# Editing an antibody Fv against a DUF3024 domain-containing protein

The target, a DUF3024 domain-containing protein from Betaproteobacteria: MAFSEFELKRIEHIIGGYCINISPKDQVTWNLLHFDYDVDKQSITLVEVRPDWRDNTITRRSPFVKITYVKSSQIWKMYWLRQNLQWDRYEPCESVESLEEFVRVVSQDEYGCFFG

The starting Fv, numbered sequentially along each chain: VH: EVQLQESGPSLVKPSQTLSLTCSVTGDSVTNSIWSWIRKFPGNKLEYMGYIVSDELMSYHPSLKSRISITRDTSKNQYYLQLNSVTTEDTATYYCASYLQDVWGAGTTVTVSS VL: DIVLTQSPATLSVTPGDSVSLSCRASQSVDGDLHWYQQKSHESPRLLIKYASTRESGIPSRFSGSGSGTDFTLSINSVETEDFGMYFCQQSFLRRHTFGGGTKLEIK

This is the structural model for those sequences.
């Protein structure tokens, strides 16, 4: 079992809150481009959401960064999706200690890996 | 209808900061994603970046170290700042909506001593 | 970066001719490929979005096709107002890029 109900609520507050904050406020613009997250087991993945080019009523979710919780050491390992669609450790910051730190590192995007 | 108008200096010296303004009329600056695009001598277009929200901008990686795109809701404007310019930055600068269905008229900026 | 290669660089035609302009991407951009026209001393104008969807107000003589890496802008029966530069642009990656352009000129 990956995350408890309490942990999922914290993830929604911090990570979901971040996704809302960086996304457009206007619904028409939001439909063109916005951000969301997915949870799978112990991983949280940020995604960019855009309309599918064939059918604009369908959305396309494109992952770009994820963290995976390691319970034994109480850290999050941080990975990014390269343009060749391979996940690699994010070498500038291979781990973070909290969801808040993850948000800060992603938002800073020091090397243009996430929003560049 | 939505209209965009660029303003700013036509001449900037090397190593200085280029600052341009895009005035938005016909809609709120907060109601869309706004971009900057430039056209070099020789008709080459470069997509410089866009502002999604006050918390998120996307910049071309070759420009990330010296570009800034911001907006001001009270003035209904968004801005381009390009630091440490060289003669290679001489271009016509356009503001445009995210998928470029609305463009400003363009403003020509020359970087010269 | 995704490189868009447009060909030919220059296309000389007589009004009434039908032409095809090519845009080839260095990797797949699915259908996130858009076409612009820019006449002398004007701002670019969006013609075709998402490979094949004509923008409102664009004459039906303009059409787009393709997906993946190979895209075509077609102009049936070129009119005198159609001469100018044509650019493709991809929005598949956040790092949007433009092609080098094709100049459509009178023969």
């Amino acid at each position: 079992m990956a995350f408890s109900e309490f942990e999922l609520k914290r993830i929604e507050h911090i990570i979901g809150g971040y996704c809302i904050n960086i996304s457009p406020k206007d619904q028409v613009t939001w439909n063109l481009l916005h951000f969301d997250y997915d949870v799978d087991k112990q991983s949280i993945t940020l995604v960019e959401v855009r309309p599918d080019w064939r059918d604009n009523t369908i959305t396309r979710r494109s992952p770009f960064v994820k963290i995976t919780y390691v319970k034994s050491s109480q850290i999050w390992k941080m990975y990014w999706l390269r343009q060749n669609l391979q996940w690699d450790r994010y070498e500038p910051c291979e781990s973070v200690e909290s969801l808040e730190e993850f948000v800060r590192v992603v938002s800073q995007d020091e090397y243009g890996c996430f929003f560049g | 209808e939505v209209q965009l108008q660029e303003s700013g200096p036509s001449l900037v010296k090397p190593s200085q900061t280029l600052s341009l303004t895009c005035s938005v009329t016909g809609d709120s600056v907060t109601n869309s994603i706004w971009s900057w695009i430039r056209k070099f001598p020789g008709n080459k277009l470069e997509y410089m970046g866009y502002i999604v929200s006050d918390e998120l901008m996307s910049y071309h990686p070759s420009l990330k170290s010296r570009i800034s795109i911001t907006r001001d809701t009270s003035k209904n404007q968004y801005y381009l700042q390009l630091n440490s310019v060289t003669t290679e930055d001489t271009a016509t600068y356009y503001c445009a909506s995210y998928l470029q269905d609305v463009w400003g008229a363009g403003t020509t900026v020359t970087v010269s001593s | 970066d995704i490189v868009l290669t447009q060909s030919p660089a220059t296309l000389s035609v007589t009004p009434g001719d039908s032409v095809s302009l090519s845009c080839r991407a260095s990797q797949s951009v699915d259908g996130d490929l858009h076409w612009y026209q820019q006449k002398s001393h004007e701002s670019p104008r969006l013609l075709i979005k998402y490979a094949s969807t004509r923008e409102s107000g664009i004459p039906s003589r303009f059409s787009g096709s393709g997906s993946g890496t190979d895209f075509t802008l077609s102009i049936n029966s070129v009119e005198t107002e159609d001469f100018g530069m044509y650019f493709c642009q991809q929005s598949f990656l956040r790092r949007h890029t433009f092609g080098g352009g094709t100049k459509l000129e009178i023969k």

The structures and binding outcomes below are all computed predictions, and none has been measured.

## 1. VH positions 32 and 53

The first mutant combines S to G at VH position 32 (CDR-H1) with S to L at VH position 53 (CDR-H2), and it ranks level with its parent, the starting design. VH S53 hydrogen-bonds to the backbone of target I22. Leucine cannot do this, and rests against target S23 and K25 instead. The glycine only grazes the target. Nearby, VH M57 takes over from VH L56 against target F35 and F115, so contacts are rearranged for no net gain.

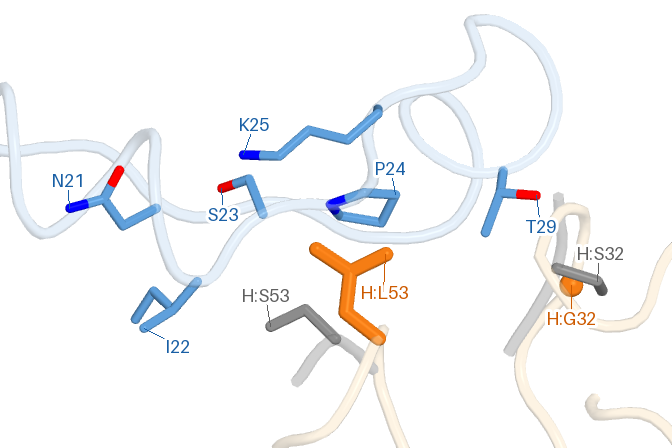
VH S to G at 32 and S to L at 53 near target I22, S23, K25 and T29, with old side chains gray, new ones orange and target residues blue. Only one of the repeated predictions is pictured each time, with dashes for its possible hydrogen bonds; the description keeps to bonds found in a majority of the models.

## 2. VH position 32

Changing S to N at VH position 32 is computed to be favorable, and this mutant becomes the parent. Both residues only brush target T29, so the contacts leave the gain unexplained.

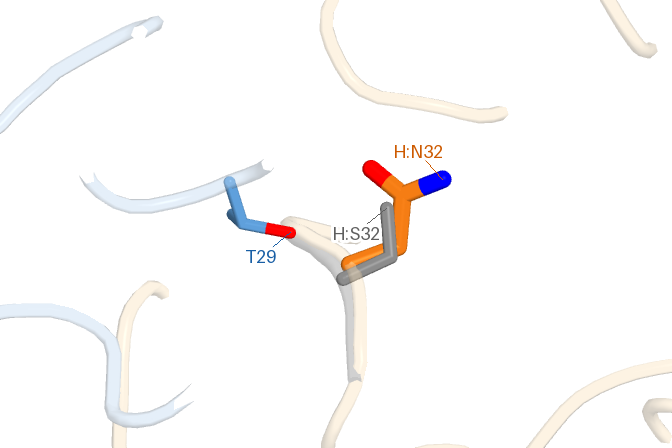
VH S to N at 32, beside target T29.

## 3. VH position 29 and VL position 32

With V to I at VH position 29 (CDR-H1) and D to N at VL position 32 (CDR-L1), the ranking hardly moves. VH position 29 has no lasting contact either way. The neutral asparagine gives up the aspartate's salt bridges to target R50 and R60, and VL D30 loses its own to R60. New contacts from VH Y50 and Y59 may compensate. Neither edit is kept.

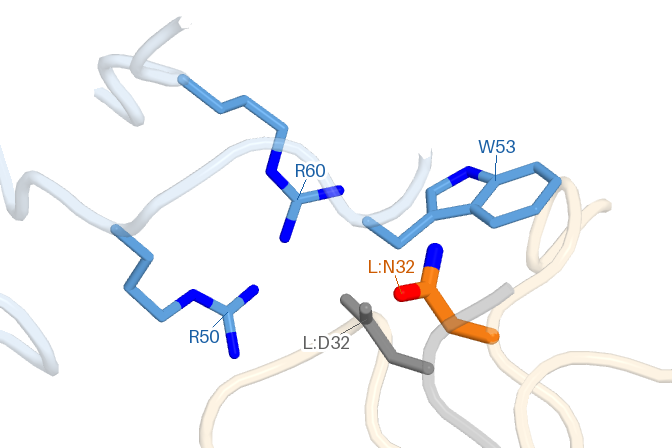
VL D to N at 32, with target R50, W53 and R60.

## 4. VL position 31

G to Y at VL position 31, in CDR-L1, is neutral in the calculation. The new ring lies against target W53, which glycine hardly reaches, but VL F92 loses its contact with target R60. The glycine stays.

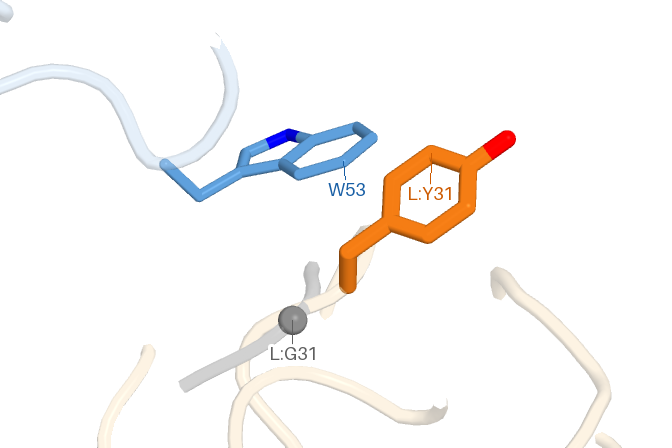
VL G to Y at 31, next to target W53.

## 5. VH position 55

The mutant with E to N at VH position 55, in CDR-H2, outperforms the parent in silico and replaces it. Glutamate simply leans on target N21 and I22. Asparagine keeps those contacts and adds hydrogen bonds to both the side chain and the backbone of N21. An amide can donate as well as accept hydrogen bonds, which probably suits this uncharged polar site better than a carboxylate does.

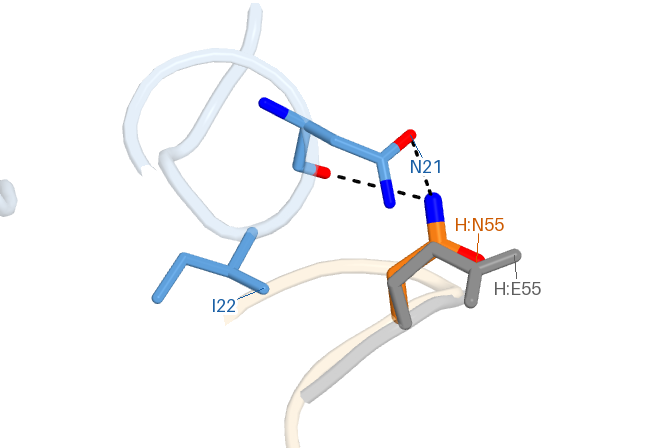
VH E to N at 55, with target N21 and I22.

## 6. VH position 98 and VL position 91

The calculation favors Y to F at VH position 98 (CDR-H3) together with S to D at VL position 91 (CDR-L3), and both are carried forward. Without its hydroxyl, the ring still meets target L33 and now also touches target R50. The aspartate keeps serine's backbone hydrogen bond to R50 and adds a salt bridge, although VL F92 loses its bond to that arginine. VL D30 also gains bonds to target W53 and R54. Charge pairing is a plausible benefit, but the two edits share the credit.

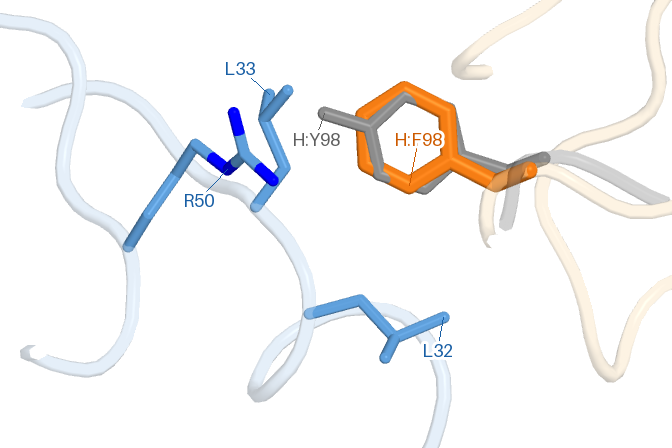
VH Y to F at 98, among target L32, L33 and R50.

## 7. VL position 92

F to Y at VL position 92, in CDR-L3, ranks about the same as the parent and is dropped. Phenylalanine skims target R60, and tyrosine skims R60 and L85 without finding a partner for its hydroxyl.

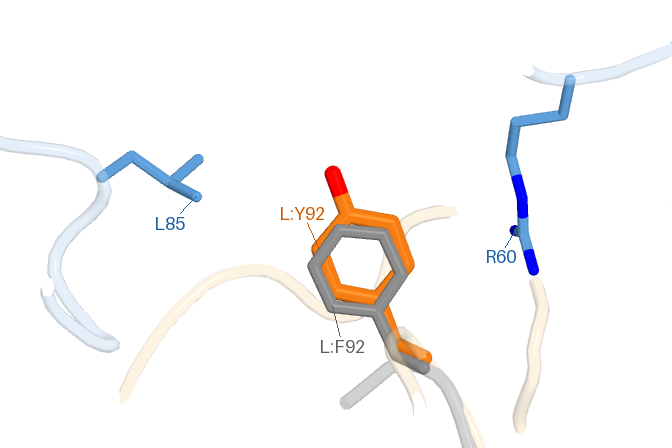
VL F to Y at 92, near target R60 and L85.

## 8. VH positions 33 and 52

Pairing I to L at VH position 33 (CDR-H1) with V to Y at VH position 52 (CDR-H2) ranks worse, so the parent stands. The leucine adds target L33 to the existing contact with target T29. The tyrosine keeps valine's contact with target L33 but trades target P24 for F35. Meanwhile VH N55 comes off target I22, and VL D91 loses its backbone bond to target R50. The large ring may crowd the site, though neither edit is tested alone.

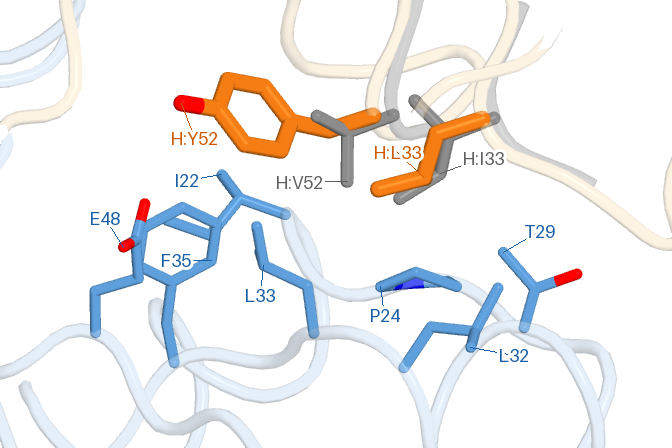
VH I to L at 33 and V to Y at 52, with target P24, T29, L33 and F35.

## 9. VL position 92

F to W at VL position 92 makes no clear difference in silico. The larger ring settles against target L85, which phenylalanine does not, but this earns it no place in the parent.

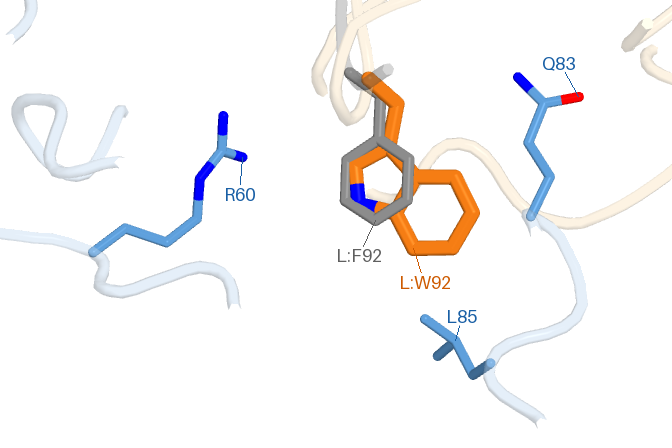
VL F to W at 92, near target R60, Q83 and L85.

## 10. VL positions 92 and 94

Two CDR-L3 edits, F to L at VL position 92 and R to Y at VL position 94, are computed to be unfavorable together and are discarded. The leucine makes no persistent contact. VL R94 forms a salt bridge with target E48 and a hydrogen bond to the backbone of target F114. Tyrosine lies along target C113 to G116 and bonds to the C113 backbone, but it cannot replace the charge. That loss may matter, as may VL D30 parting from target W53.

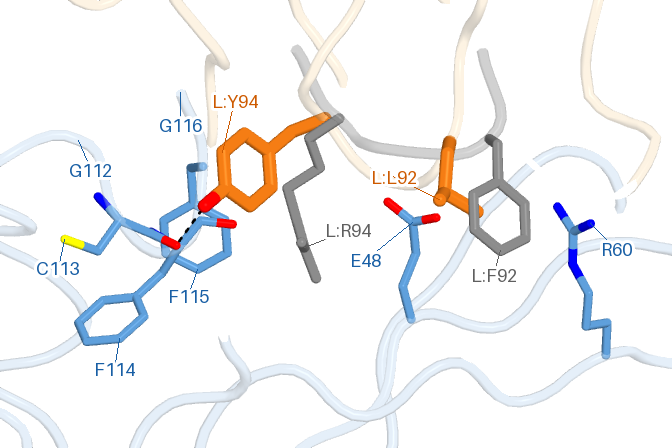
VL F to L at 92 and R to Y at 94, with target E48, R60 and C113 to G116.

## 11. VH position 56 and VL position 94

L to V at VH position 56 (CDR-H2) plus R to T at VL position 94 underperforms badly in silico, and neither is kept. Valine touches the same target residues as leucine: I22, F35 and F115. The short threonine still meets target E48 but loses the salt bridge and the hold on target F114 and F115. VH S53 and N55 also lose their bonds to the target backbone. Both mutants lacking VL R94 rank worse, which suggests that it matters, although each carries a second edit.

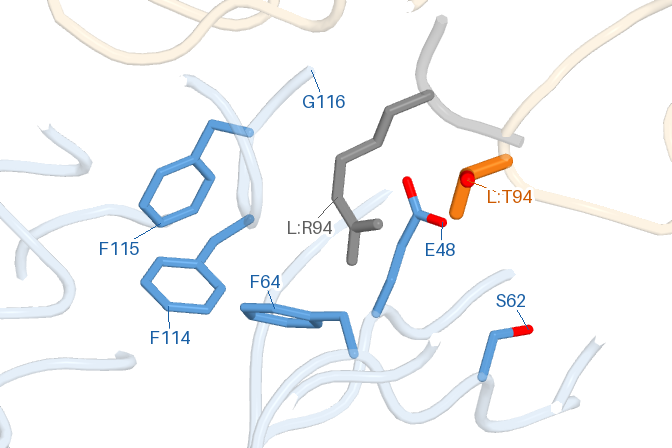
VL R to T at 94, with target E48, F114 and F115.

## 12. VH positions 31 and 100

The mutant carrying N to R at VH position 31 (CDR-H1) and Q to G at VH position 100 (CDR-H3) ranks better and becomes the parent. Arginine preserves the backbone hydrogen bond to target T29, while its long side chain reaches target V28 and forms a salt bridge with target D26. VH position 100 has no regular contact before or after. Elsewhere, VH Y59 gains a backbone bond to target F115 and VL D91 loses one to target R50. The new charge pair is an appealing explanation, but the glycine could contribute through loop shape.

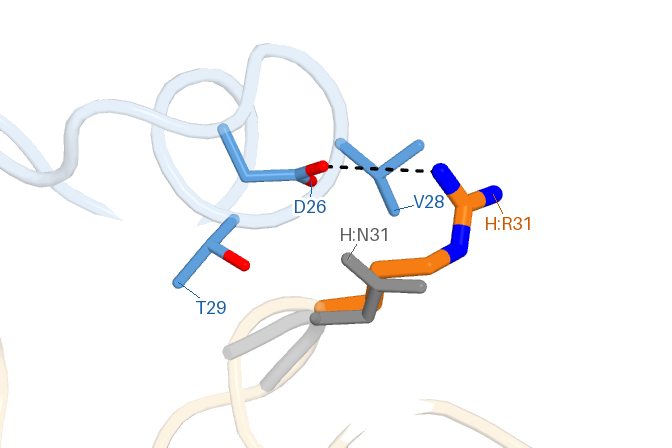
VH N to R at 31, with target D26, V28 and T29.

## 13. VL position 92

On the new parent, F to W at VL position 92 is neither favored nor disfavored. This time phenylalanine is the one resting on target L85, while tryptophan only glances off target R60. The three aromatic residues seem interchangeable here, and phenylalanine remains.

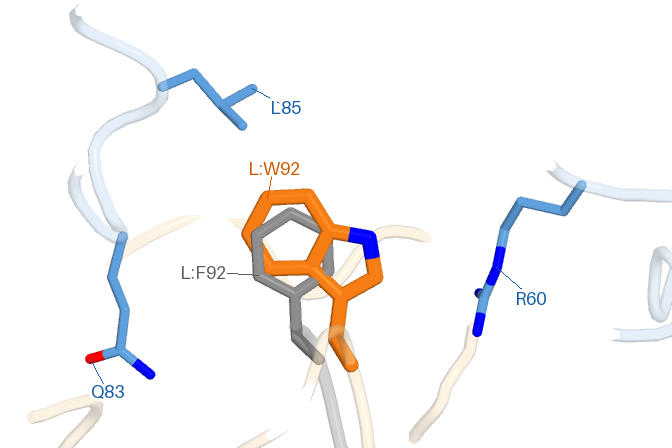
VL F to W at 92, with target R60, Q83 and L85.

## 14. VH position 58 and VL position 32

S to Q at VH position 58 (CDR-H2) and D to Q at VL position 32 together tie with the parent and are set aside. The VH glutamine keeps serine's hydrogen bond to the backbone of target F115 and adds packing there. The VL glutamine turns the salt bridge with target R60 into a hydrogen bond and touches target W53. As in mutant 3, losing this charge is tolerated, at least alongside another edit.

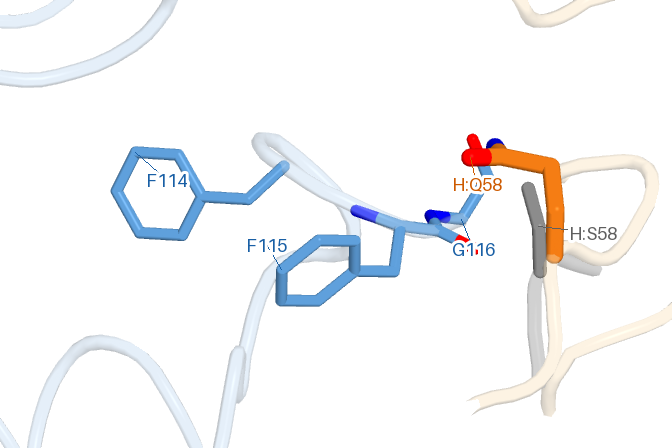
VH S to Q at 58, beside target F114, F115 and G116.

## 15. VH position 53

The calculation strongly disfavors S to M at VH position 53, so serine stays. Methionine exchanges the hydrogen bond to the backbone of target I22 for packing against target I22, P24 and K25. In CDR-H1, VH T30 loses its bond to target T29 and VH R31 its salt bridge to target D26. Leucine also gives up the I22 bond in mutant 1, yet ties, so this wider disruption may be the real cost. That earlier mutant has no VH R31 salt bridge to lose.

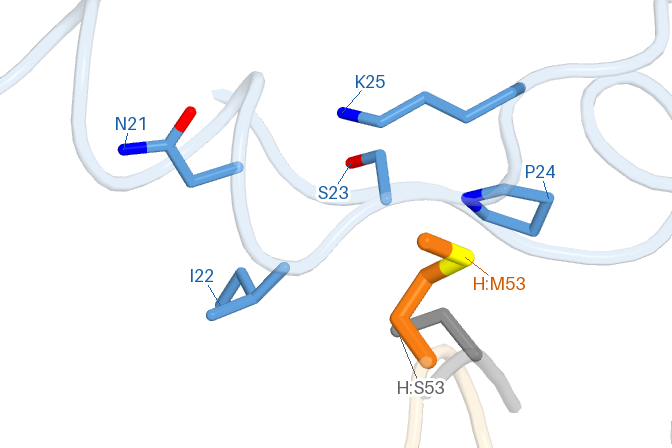
VH S to M at 53, with target I22, P24 and K25.

## 16. VL position 50

Y to W at VL position 50, in CDR-L2, leaves the ranking essentially unchanged and is not adopted. Both rings lie against target W53. Tryptophan also reaches target N56, while VL F92 slips off target L85.

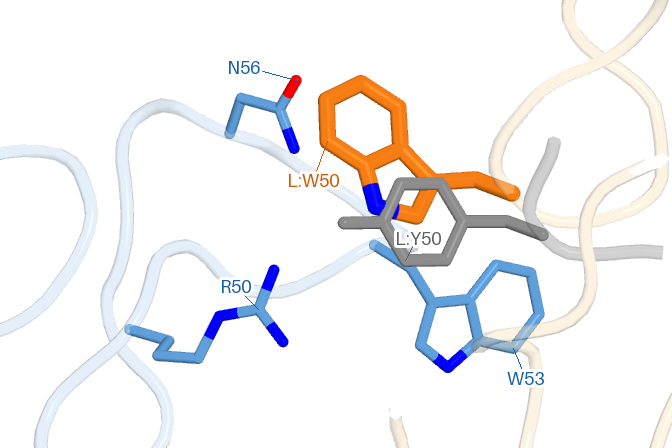
VL Y to W at 50, with target R50, W53 and N56.

## 17. VL position 93

L to F at VL position 93, in CDR-L3, is computed to be neutral. Leucine makes only faint contact with target S62 and L85, whereas phenylalanine sits against target Q83. Next door, VL R94 loses packing with target E48, and VL R95 shifts its hydrogen bond from target C113 to G116. The leucine is retained.

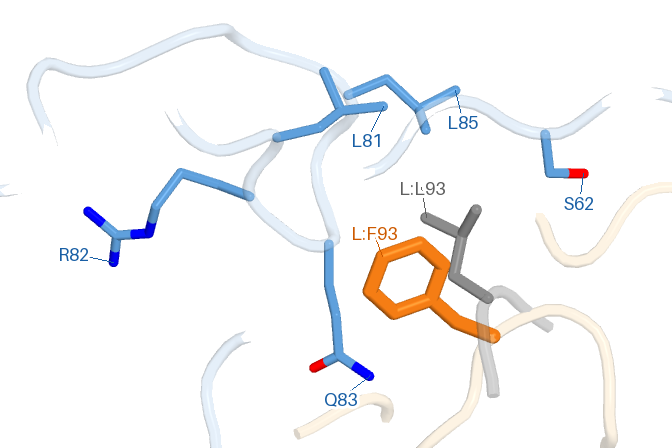
VL L to F at 93, with target S62, Q83 and L85.

## The final design

Mutant 12 is the best overall and ranks far better than the start, with a confidently predicted interface. Its edits leave R31, N32, N55, F98 and G100 in VH, and D91 in VL.

Its sequence: VH: EVQLQESGPSLVKPSQTLSLTCSVTGDSVTRNIWSWIRKFPGNKLEYMGYIVSDNLMSYHPSLKSRISITRDTSKNQYYLQLNSVTTEDTATYYCASFLGDVWGAGTTVTVSS VL: DIVLTQSPATLSVTPGDSVSLSCRASQSVDGDLHWYQQKSHESPRLLIKYASTRESGIPSRFSGSGSGTDFTLSINSVETEDFGMYFCQQDFLRRHTFGGGTKLEIK

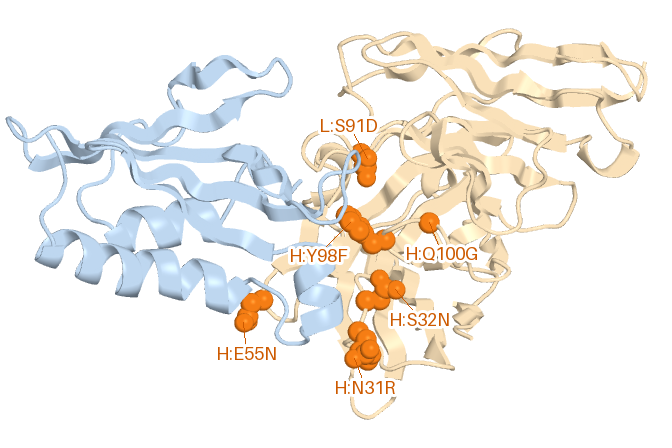
The whole final complex, with the target pale blue, the binder pale orange and side chains that differ from the start as orange spheres.

## What this target wants from a binder

Along target N21 to T29, the predictions favor well-placed polar groups: an amide at VH 55 for N21, a small hydroxyl at VH 53 for the I22 backbone and, less certainly, arginine at VH 31 for D26. Asparagine is also favored at VH 32, and in the final model it makes a backbone hydrogen bond with target T29.

Hydrophobic VH I33, V52, L56 and F98 cover the patch formed by target I22, P24, L33, F35 and F115, while VH S58 and Y59 bond to the F115 backbone. In the best model, VL D91, D30 and D32 pair with target R50, R54 and R60 respectively, though the charge at VL 32 appears dispensable. VL R94 spans target E48 and F114, and VL Y50 rests on target W53.

The predictions argue against methionine at VH 53 and, on the evidence of paired edits, against replacing VL R94 or putting a bulky ring at VH 52. Larger aromatic side chains at VL 31, 50, 92 and 93 can add contacts, but bring no predicted gain in binding.